User: How does a small protein grip a surface that mixes greasy side chains, acidic groups and exposed backbone? The target is a thioesterase domain-containing protein from Actinomycetes, and the starting design is a 68-residue minibinder.

Target: MSDTPALAPDPRLAERGTLIERLGIEVTELSAERAVATMPVEGNTQPFGLLHGGATAALAETLGSYAAVVHAGPGRTAVGIELSATHHRSARAGVVTGTARAVHLGRSLATYDVVIEDQSGRRLCTARLTCMLIDAR

Starting design: DDAEYEYIDKRGDELTIIQRFRSQGKVLRRAFELQDELRALGYDIYYLRIRKRGESYYLYIYARRRKR

Modelled complex:
């Protein structure tokens, strides 16, 4: 019997049909200590035409999760277990940039602070993500 | 696709790999695959970065051969 149902819980296996693709998230820098990505406002708005807070939170999750996977290293992966996001300002157009920076890089947990800014450098969101590091089976 | 460009430099115990991709999905997948592959070949990665430059995504990996 094939082990096809091993399912691909490892996010490294999927390129299409992901939320990352749907939101237009483009990673521009990635390391264990830091990750940067952009996301367009267009296509990610809530009904009144402002950047959806949930899309912004998803950007934060993506950044911290990718960095945590790099930190986890071979044979391991990371799953987000806590995300907080405070939305300070809205955006109506353009591109936002998220920057994740490591707060704690442990054996079992990794924690990232994430700031999301508009093209003028104004802070739109302050977030924090904690990931649990697990074996990639 | 695989990398559109690949530079590999091996000097003593040091290994440098630089690869260029046109797709963020491909560069991300390759980065995580290389972590496992290099470990299997006896190397420990001490530098892994992805950077987008223009329309290309560059993967930089510096690794050192594991001693025993």
């Amino acid at each position: 019997m094939s082990d096809t149902p091993a399912l691909a819980p490892d996010p490294r296996l999927a390129e299409r049909g992901t939320l990352i693709e749907r939101l237009g998230i483009e990673v521009t820098e990635l390391s264990a200590e830091r990750a940067v990505a952009t996301m367009p406002v267009e296509g990610n708005t809530q009904p009144f035409g402002l950047l959806h807070g949930g899309a912004t939170a998803a950007l934060a999750e993506t950044l911290g999760s990718y960095a945590a996977v790099v930190h986890a290293g071979p044979g391991r992966t990371a799953v987000g277990i806590e995300l907080s996001a405070t939305h300070h300002r809205s955006a109506r157009a353009g591109v936002v940039t998220g920057t994740a920076r490591a707060v704690h890089l442990g054996r079992s947990l990794a924690t990232y602070d994430v700031v999301i800014e508009d093209q003028s450098g104004r802070r739109l969101c302050t977030a924090r993500l904690t990931c649990m590091l697990i074996d990639a089976r | 696709d695989d990398a559109e460009y690949e530079y590999i430099d091996k000097r003593g115990d040091e290994l440098t790999i630089i690869q260029r991709f046109r797709s963020q999905g491909k560069v991300l997948r390759r980065a995580f695959e290389l972590q496992d592959e290099l470990r299997a070949l006896g190397y420990d990665i001490y530098y892994l970065r992805i950077r987008k430059r223009g329309e290309s995504y560059y993967l930089y990996i510096y690794a050192r051969r594991r001693k025993r």

Expert: In general, it must cover the nonpolar patches while giving partners to any polar groups it cuts off from water. Every structure and outcome here is computed, and none is measured. Each trial is compared with the working design, meaning the best variant so far.

User: The first trial changes binder Lys52 to Asp and Tyr57 to Ile. What happens?

Expert: The variant is expected to be a much weaker binder. Lys52, on binder strand 3, forms a salt bridge with target Glu26 and pairs backbones with target Thr28, while Tyr57, on strand 4, only grazes the target. The variant has no reliable placement. Asp may repel Glu26, but the two changes cannot be separated.

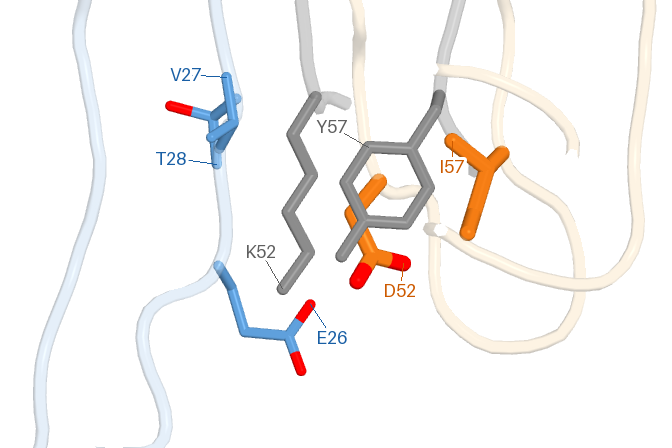
Lys52 to Asp and Tyr57 to Ile, with old side chains in gray, new ones in orange, and target Glu26, Val27 and Thr28 in blue. These views use one predicted model apiece and draw its polar contacts as dashes; a bond that most other predictions lack is treated as absent in the text.

User: What about binder Phe32 to Glu?

Expert: It comes out far behind in the prediction. Phe32, on helix 1, rests against target Val69, and with Glu there the binder finds no convincing position. A charge is probably costly to bury against this nonpolar patch.

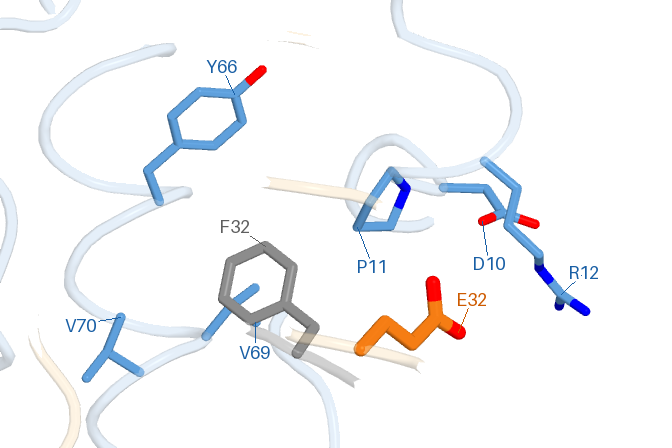
Phe32 to Glu, shown with target Tyr66, Val69 and Val70.

User: And binder Arg49 to Asn with Ile50 to Tyr?

Expert: A much weaker binder is expected. On strand 3, Arg49 touches target Ser31 and forms a salt bridge with target Glu33, while Ile50 lies against target Leu30 and hydrogen-bonds to its backbone. The new complex is too uncertain to read. Tyrosine may be too bulky, though the lost charge could also matter.

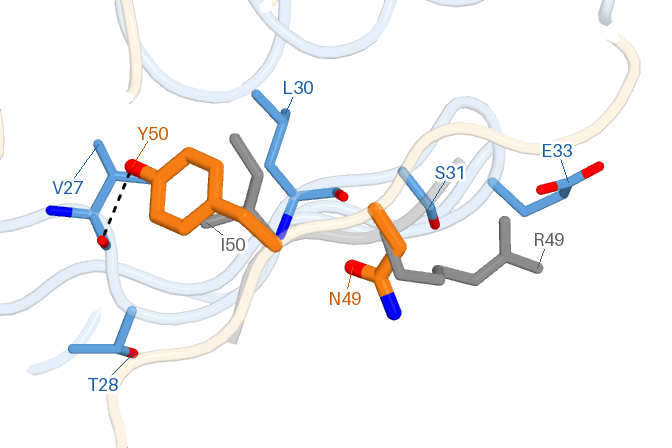
Arg49 to Asn and Ile50 to Tyr, with target Leu30, Ser31 and Glu33.

User: How does binder Arg39 to His with Leu48 to Arg fare?

Expert: That pair comes out behind in the prediction. Arg39, on helix 1, leans on target Pro74, and Leu48, on strand 3, covers target Val70. No dependable arrangement emerges afterward. Putting a charge against valine is a plausible cost, but neither change is tested alone.

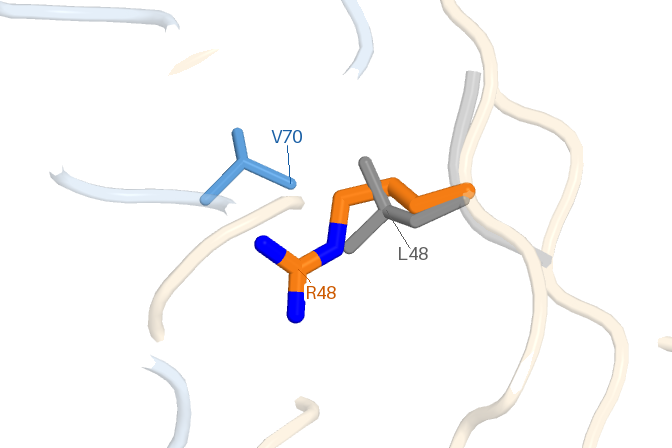
Leu48 to Arg beside target Val70, with the variant laid onto the earlier design's pose.

User: What does binder Gly25 to Phe do?

Expert: It is expected to make a much stronger binder, and this becomes the working design. Gly25, on helix 1, has no lasting contact, whereas Phe reaches the target loop at Leu13, Ala14 and Glu15. Binder Lys52 and Tyr57 also settle against target Glu26. The ring probably fills empty space, and replacing flexible glycine may steady the helix.

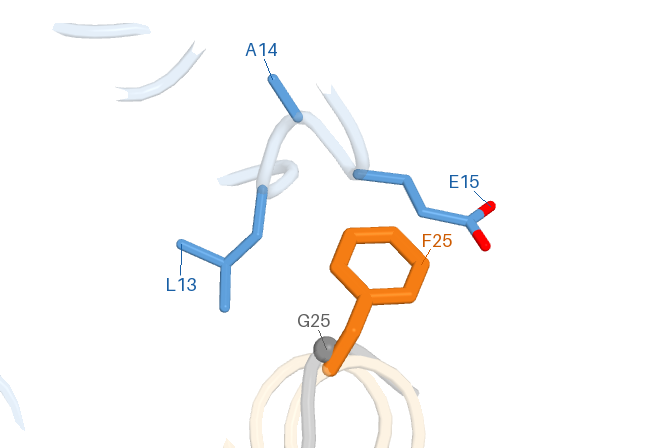
Gly25 to Phe, with target Leu13, Ala14 and Glu15.

User: What about binder Arg49 to Leu?

Expert: It comes out about level in the prediction and is not kept. In the working design, Arg49 only brushes target Leu30 and Ser31, and Leu is similarly peripheral. Binder Arg51 gains a salt bridge with target Glu29, without evident net benefit.

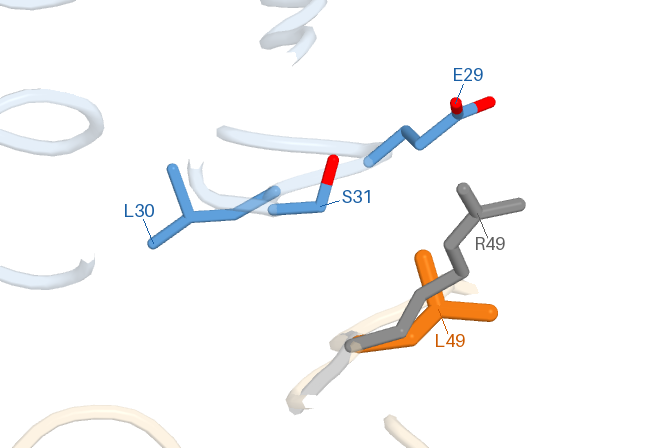
Arg49 to Leu, with target Glu29, Leu30 and Ser31.

User: And binder Tyr57 to Lys?

Expert: This variant is expected to be a weaker binder. Tyr57 lies against target Glu26 and hydrogen-bonds to it, while Lys stays in contact and forms a salt bridge instead. Binder Lys52 already pairs with that glutamate, so another flexible, positive side chain may offer less than the rigid ring.

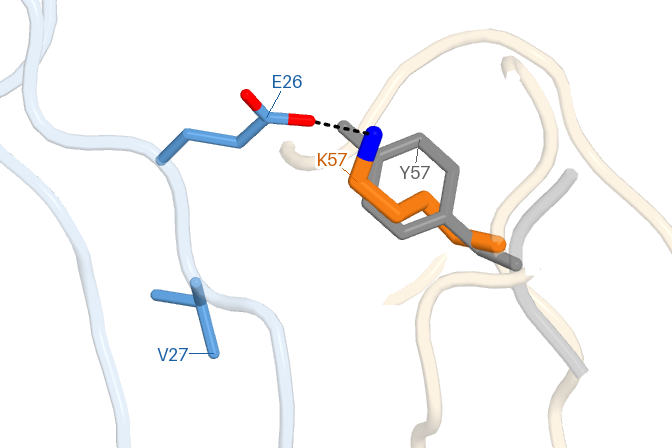
Tyr57 to Lys, with target Glu26 and Val27.

User: What follows from binder Phe25 to Asn with Leu48 to Met?

Expert: The prediction puts it far behind. Phe25 covers target Leu13, Ala14 and Glu15, and Leu48 meets target Val70, but the variant cannot be placed with confidence. Small, polar Asn probably cannot replace the ring, although Met may share the blame.

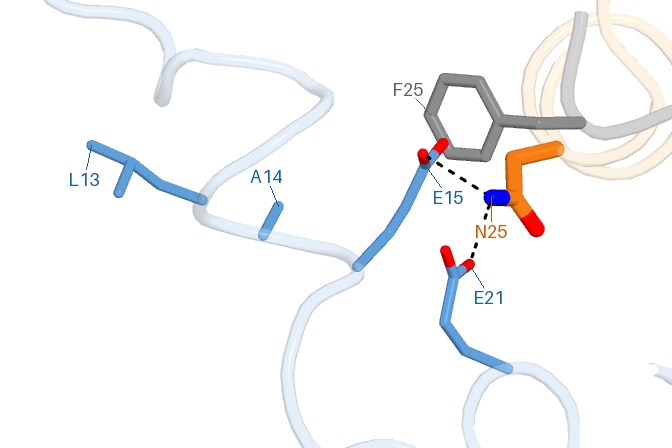
Phe25 to Asn, with target Leu13, Ala14, Glu15 and Glu21.

User: How about binder Leu28 to Met with Asp36 to His?

Expert: It is expected to be a much weaker binder. Both sit on helix 1. Met keeps the contact with target Tyr66 and adds Val27, while His rests on target Pro74 without Asp36's hydrogen bond to the target Gly75 backbone. The binder shifts: its Phe32 gains contacts, but its Gln35 loses hold of target Val70, Gly73 and Pro74. The added packing apparently fails to repay those losses.

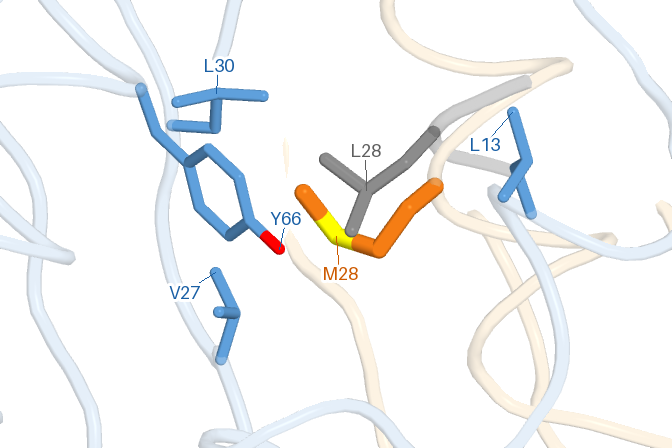
Leu28 to Met, with target Leu13, Val27, Leu30 and Tyr66.

User: And binder Leu28 to Ile with Arg49 to Leu?

Expert: This pair comes out ahead in the prediction, and both changes enter the working design. Where Leu28 meets target Tyr66, Ile also reaches target Leu13 and Val27. Leu49 lies against target Glu29, which gains a salt bridge from binder Arg51. Since Arg49 to Leu alone makes little difference, Ile probably supplies the gain, perhaps because its branching fits this nonpolar patch.

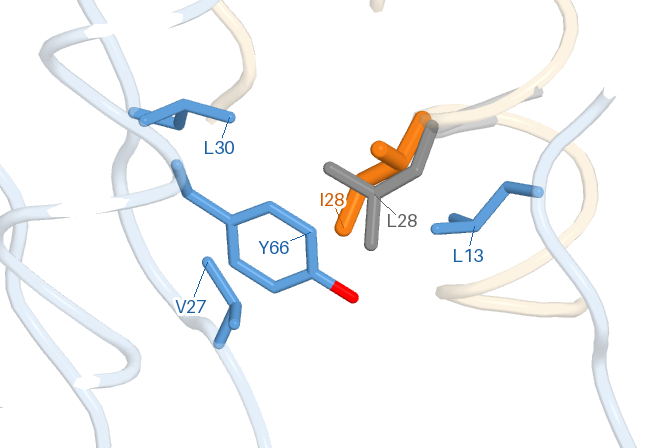
Leu28 to Ile, with target Leu13, Val27, Leu30 and Tyr66.

User: What does binder Glu33 to Lys do?

Expert: Predicted binding is essentially unchanged, so Glu stays. This helix 1 position has no steady contact, and Lys only skims target Asp10 and Arg12. It seems too peripheral for its charge to matter much.

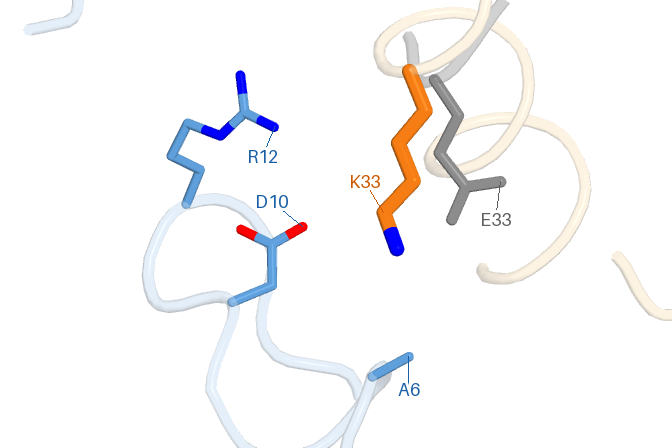
Glu33 to Lys, with target Ala6, Asp10 and Arg12.

User: And binder Gln24 to Asn?

Expert: The two are roughly tied in the prediction, and Gln stays. From helix 1, Gln24 hydrogen-bonds to the backbone of target Ile25 and Val27. The shorter Asn keeps the Val27 bond and lies against target Glu26 and Val27, while binder Leu49 slips off target Glu29. Either amide appears to serve.

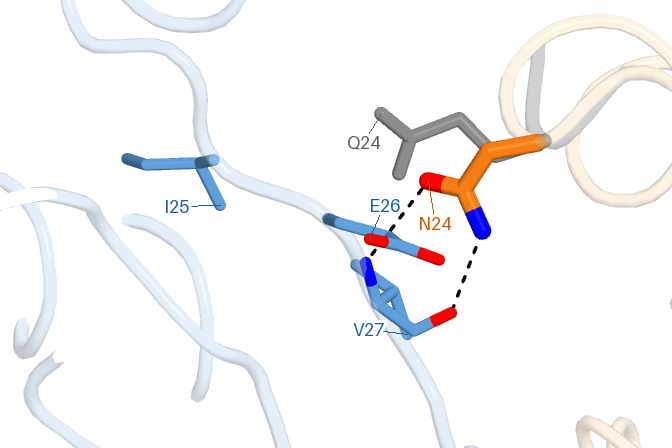
Gln24 to Asn, with target Ile25, Glu26 and Val27.

User: What about binder Phe25 to His with Asp36 to Phe?

Expert: A weaker binder is expected. Phe25 now rests on target Glu15 and Ile20, whereas His contacts target Leu13, Ala14 and Glu15 and bonds to the Leu13 backbone. Phe36 covers target Pro74 and Gly75 but gives up the Gly75 hydrogen bond. Binder Arg39 gains a bond to the Pro74 backbone, and binder Gln35 leaves target Gly73. The new bonds seemingly do not offset the losses, and either change could be responsible.

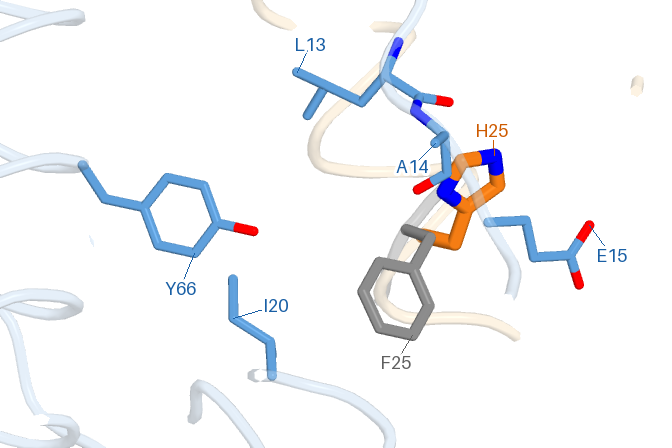
Phe25 to His, with target Leu13, Ala14, Glu15, Ile20 and Tyr66.

User: How does binder Lys52 to Phe fare?

Expert: It falls far behind in the prediction. Phe keeps the backbone pairing and packing with target Thr28 but loses the salt bridge and packing with target Glu26. Binder Tyr57 also loses its hydrogen bond to Glu26. This suggests that the positive charge matters here.

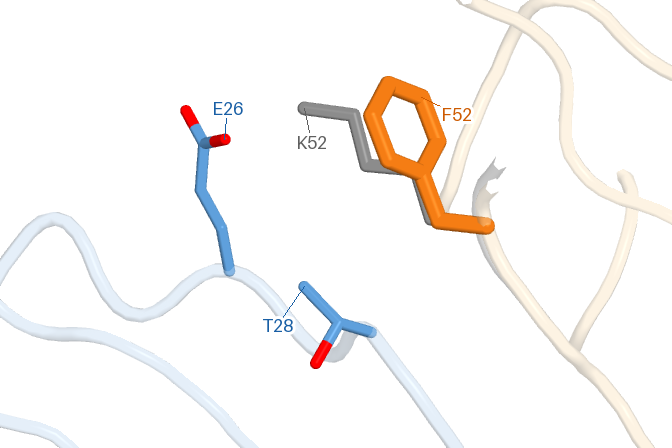
Lys52 to Phe, with target Glu26 and Thr28.

User: And binder Gln24 to Val with Lys52 to His?

Expert: The result is expected to be a much weaker binder, with no trustworthy bound arrangement. Val cannot make Gln24's side-chain hydrogen bonds to the target backbone, and His, shorter and mostly neutral, is probably a poor partner for target Glu26. Their separate shares are unknown.

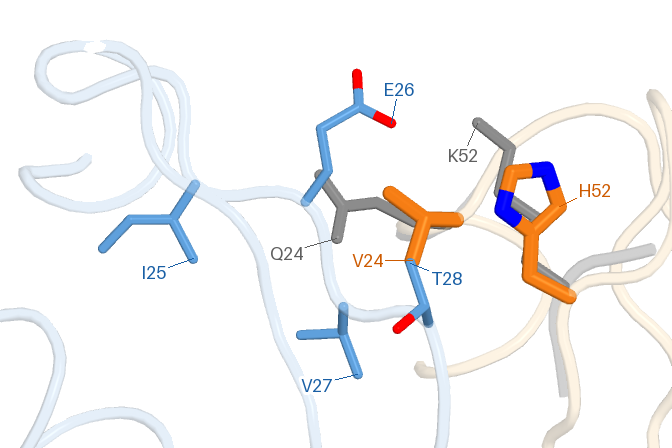
Gln24 to Val and Lys52 to His, with target Ile25, Glu26, Val27 and Thr28.

User: What about binder Asp1 to Ser with Arg39 to Asp?

Expert: It comes out ahead in the prediction, and both changes are kept. Position 1, in a loop, has no steady target contact either way. Asp39 rests on target Pro74 as Arg does, and binder Asp36 loses its packing there. These contacts do not explain the gain, and neither change is isolated.

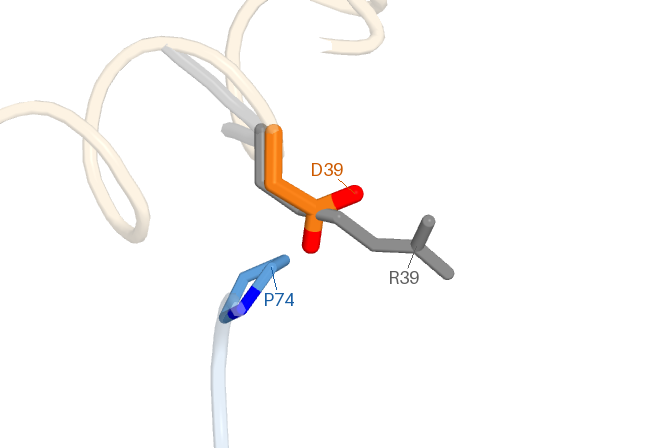
Arg39 to Asp, with target Pro74.

User: Which design is best overall?

Expert: The working design, carrying Asp1 to Ser, Gly25 to Phe, Leu28 to Ile, Arg39 to Asp and Arg49 to Leu. It is expected to be a much stronger binder than the start, and its interface is confidently predicted.

Final design: SDAEYEYIDKRGDELTIIQRFRSQFKVIRRAFELQDELDALGYDIYYLLIRKRGESYYLYIYARRRKR

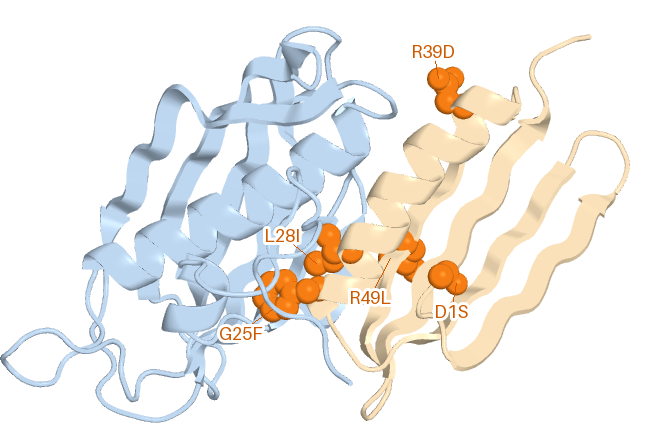
The whole final complex, with the target in pale blue, the binder in pale orange, and side chains that differ from the start as orange spheres.

User: So what does this target want from a binder?

Expert: On helix 1, the predictions favor a nonpolar face: Phe25 against target Glu15 and Ile20, Ile28 among target Leu13, Val27, Leu30 and Tyr66, and Phe32 on target Val69. Flanking it, an amide at binder position 24, along with Gln35 and Asp36, hydrogen-bonds to the target backbone.

On the strands, they favor binder Leu48 and Ile50 against target Val70 and Leu30, with backbone pairing from positions 50 and 52. Target Glu26 is best served by a positive Lys52 together with an aromatic Tyr57. Binder positions 33 and 49 appear more tolerant.

The predictions disfavor glycine at 25, an acid at 32, lysine at 57 and replacing Lys52. Paired changes also suggest, less firmly, avoiding polar side chains at 25, rings at 36 or 50, and a charge at 48.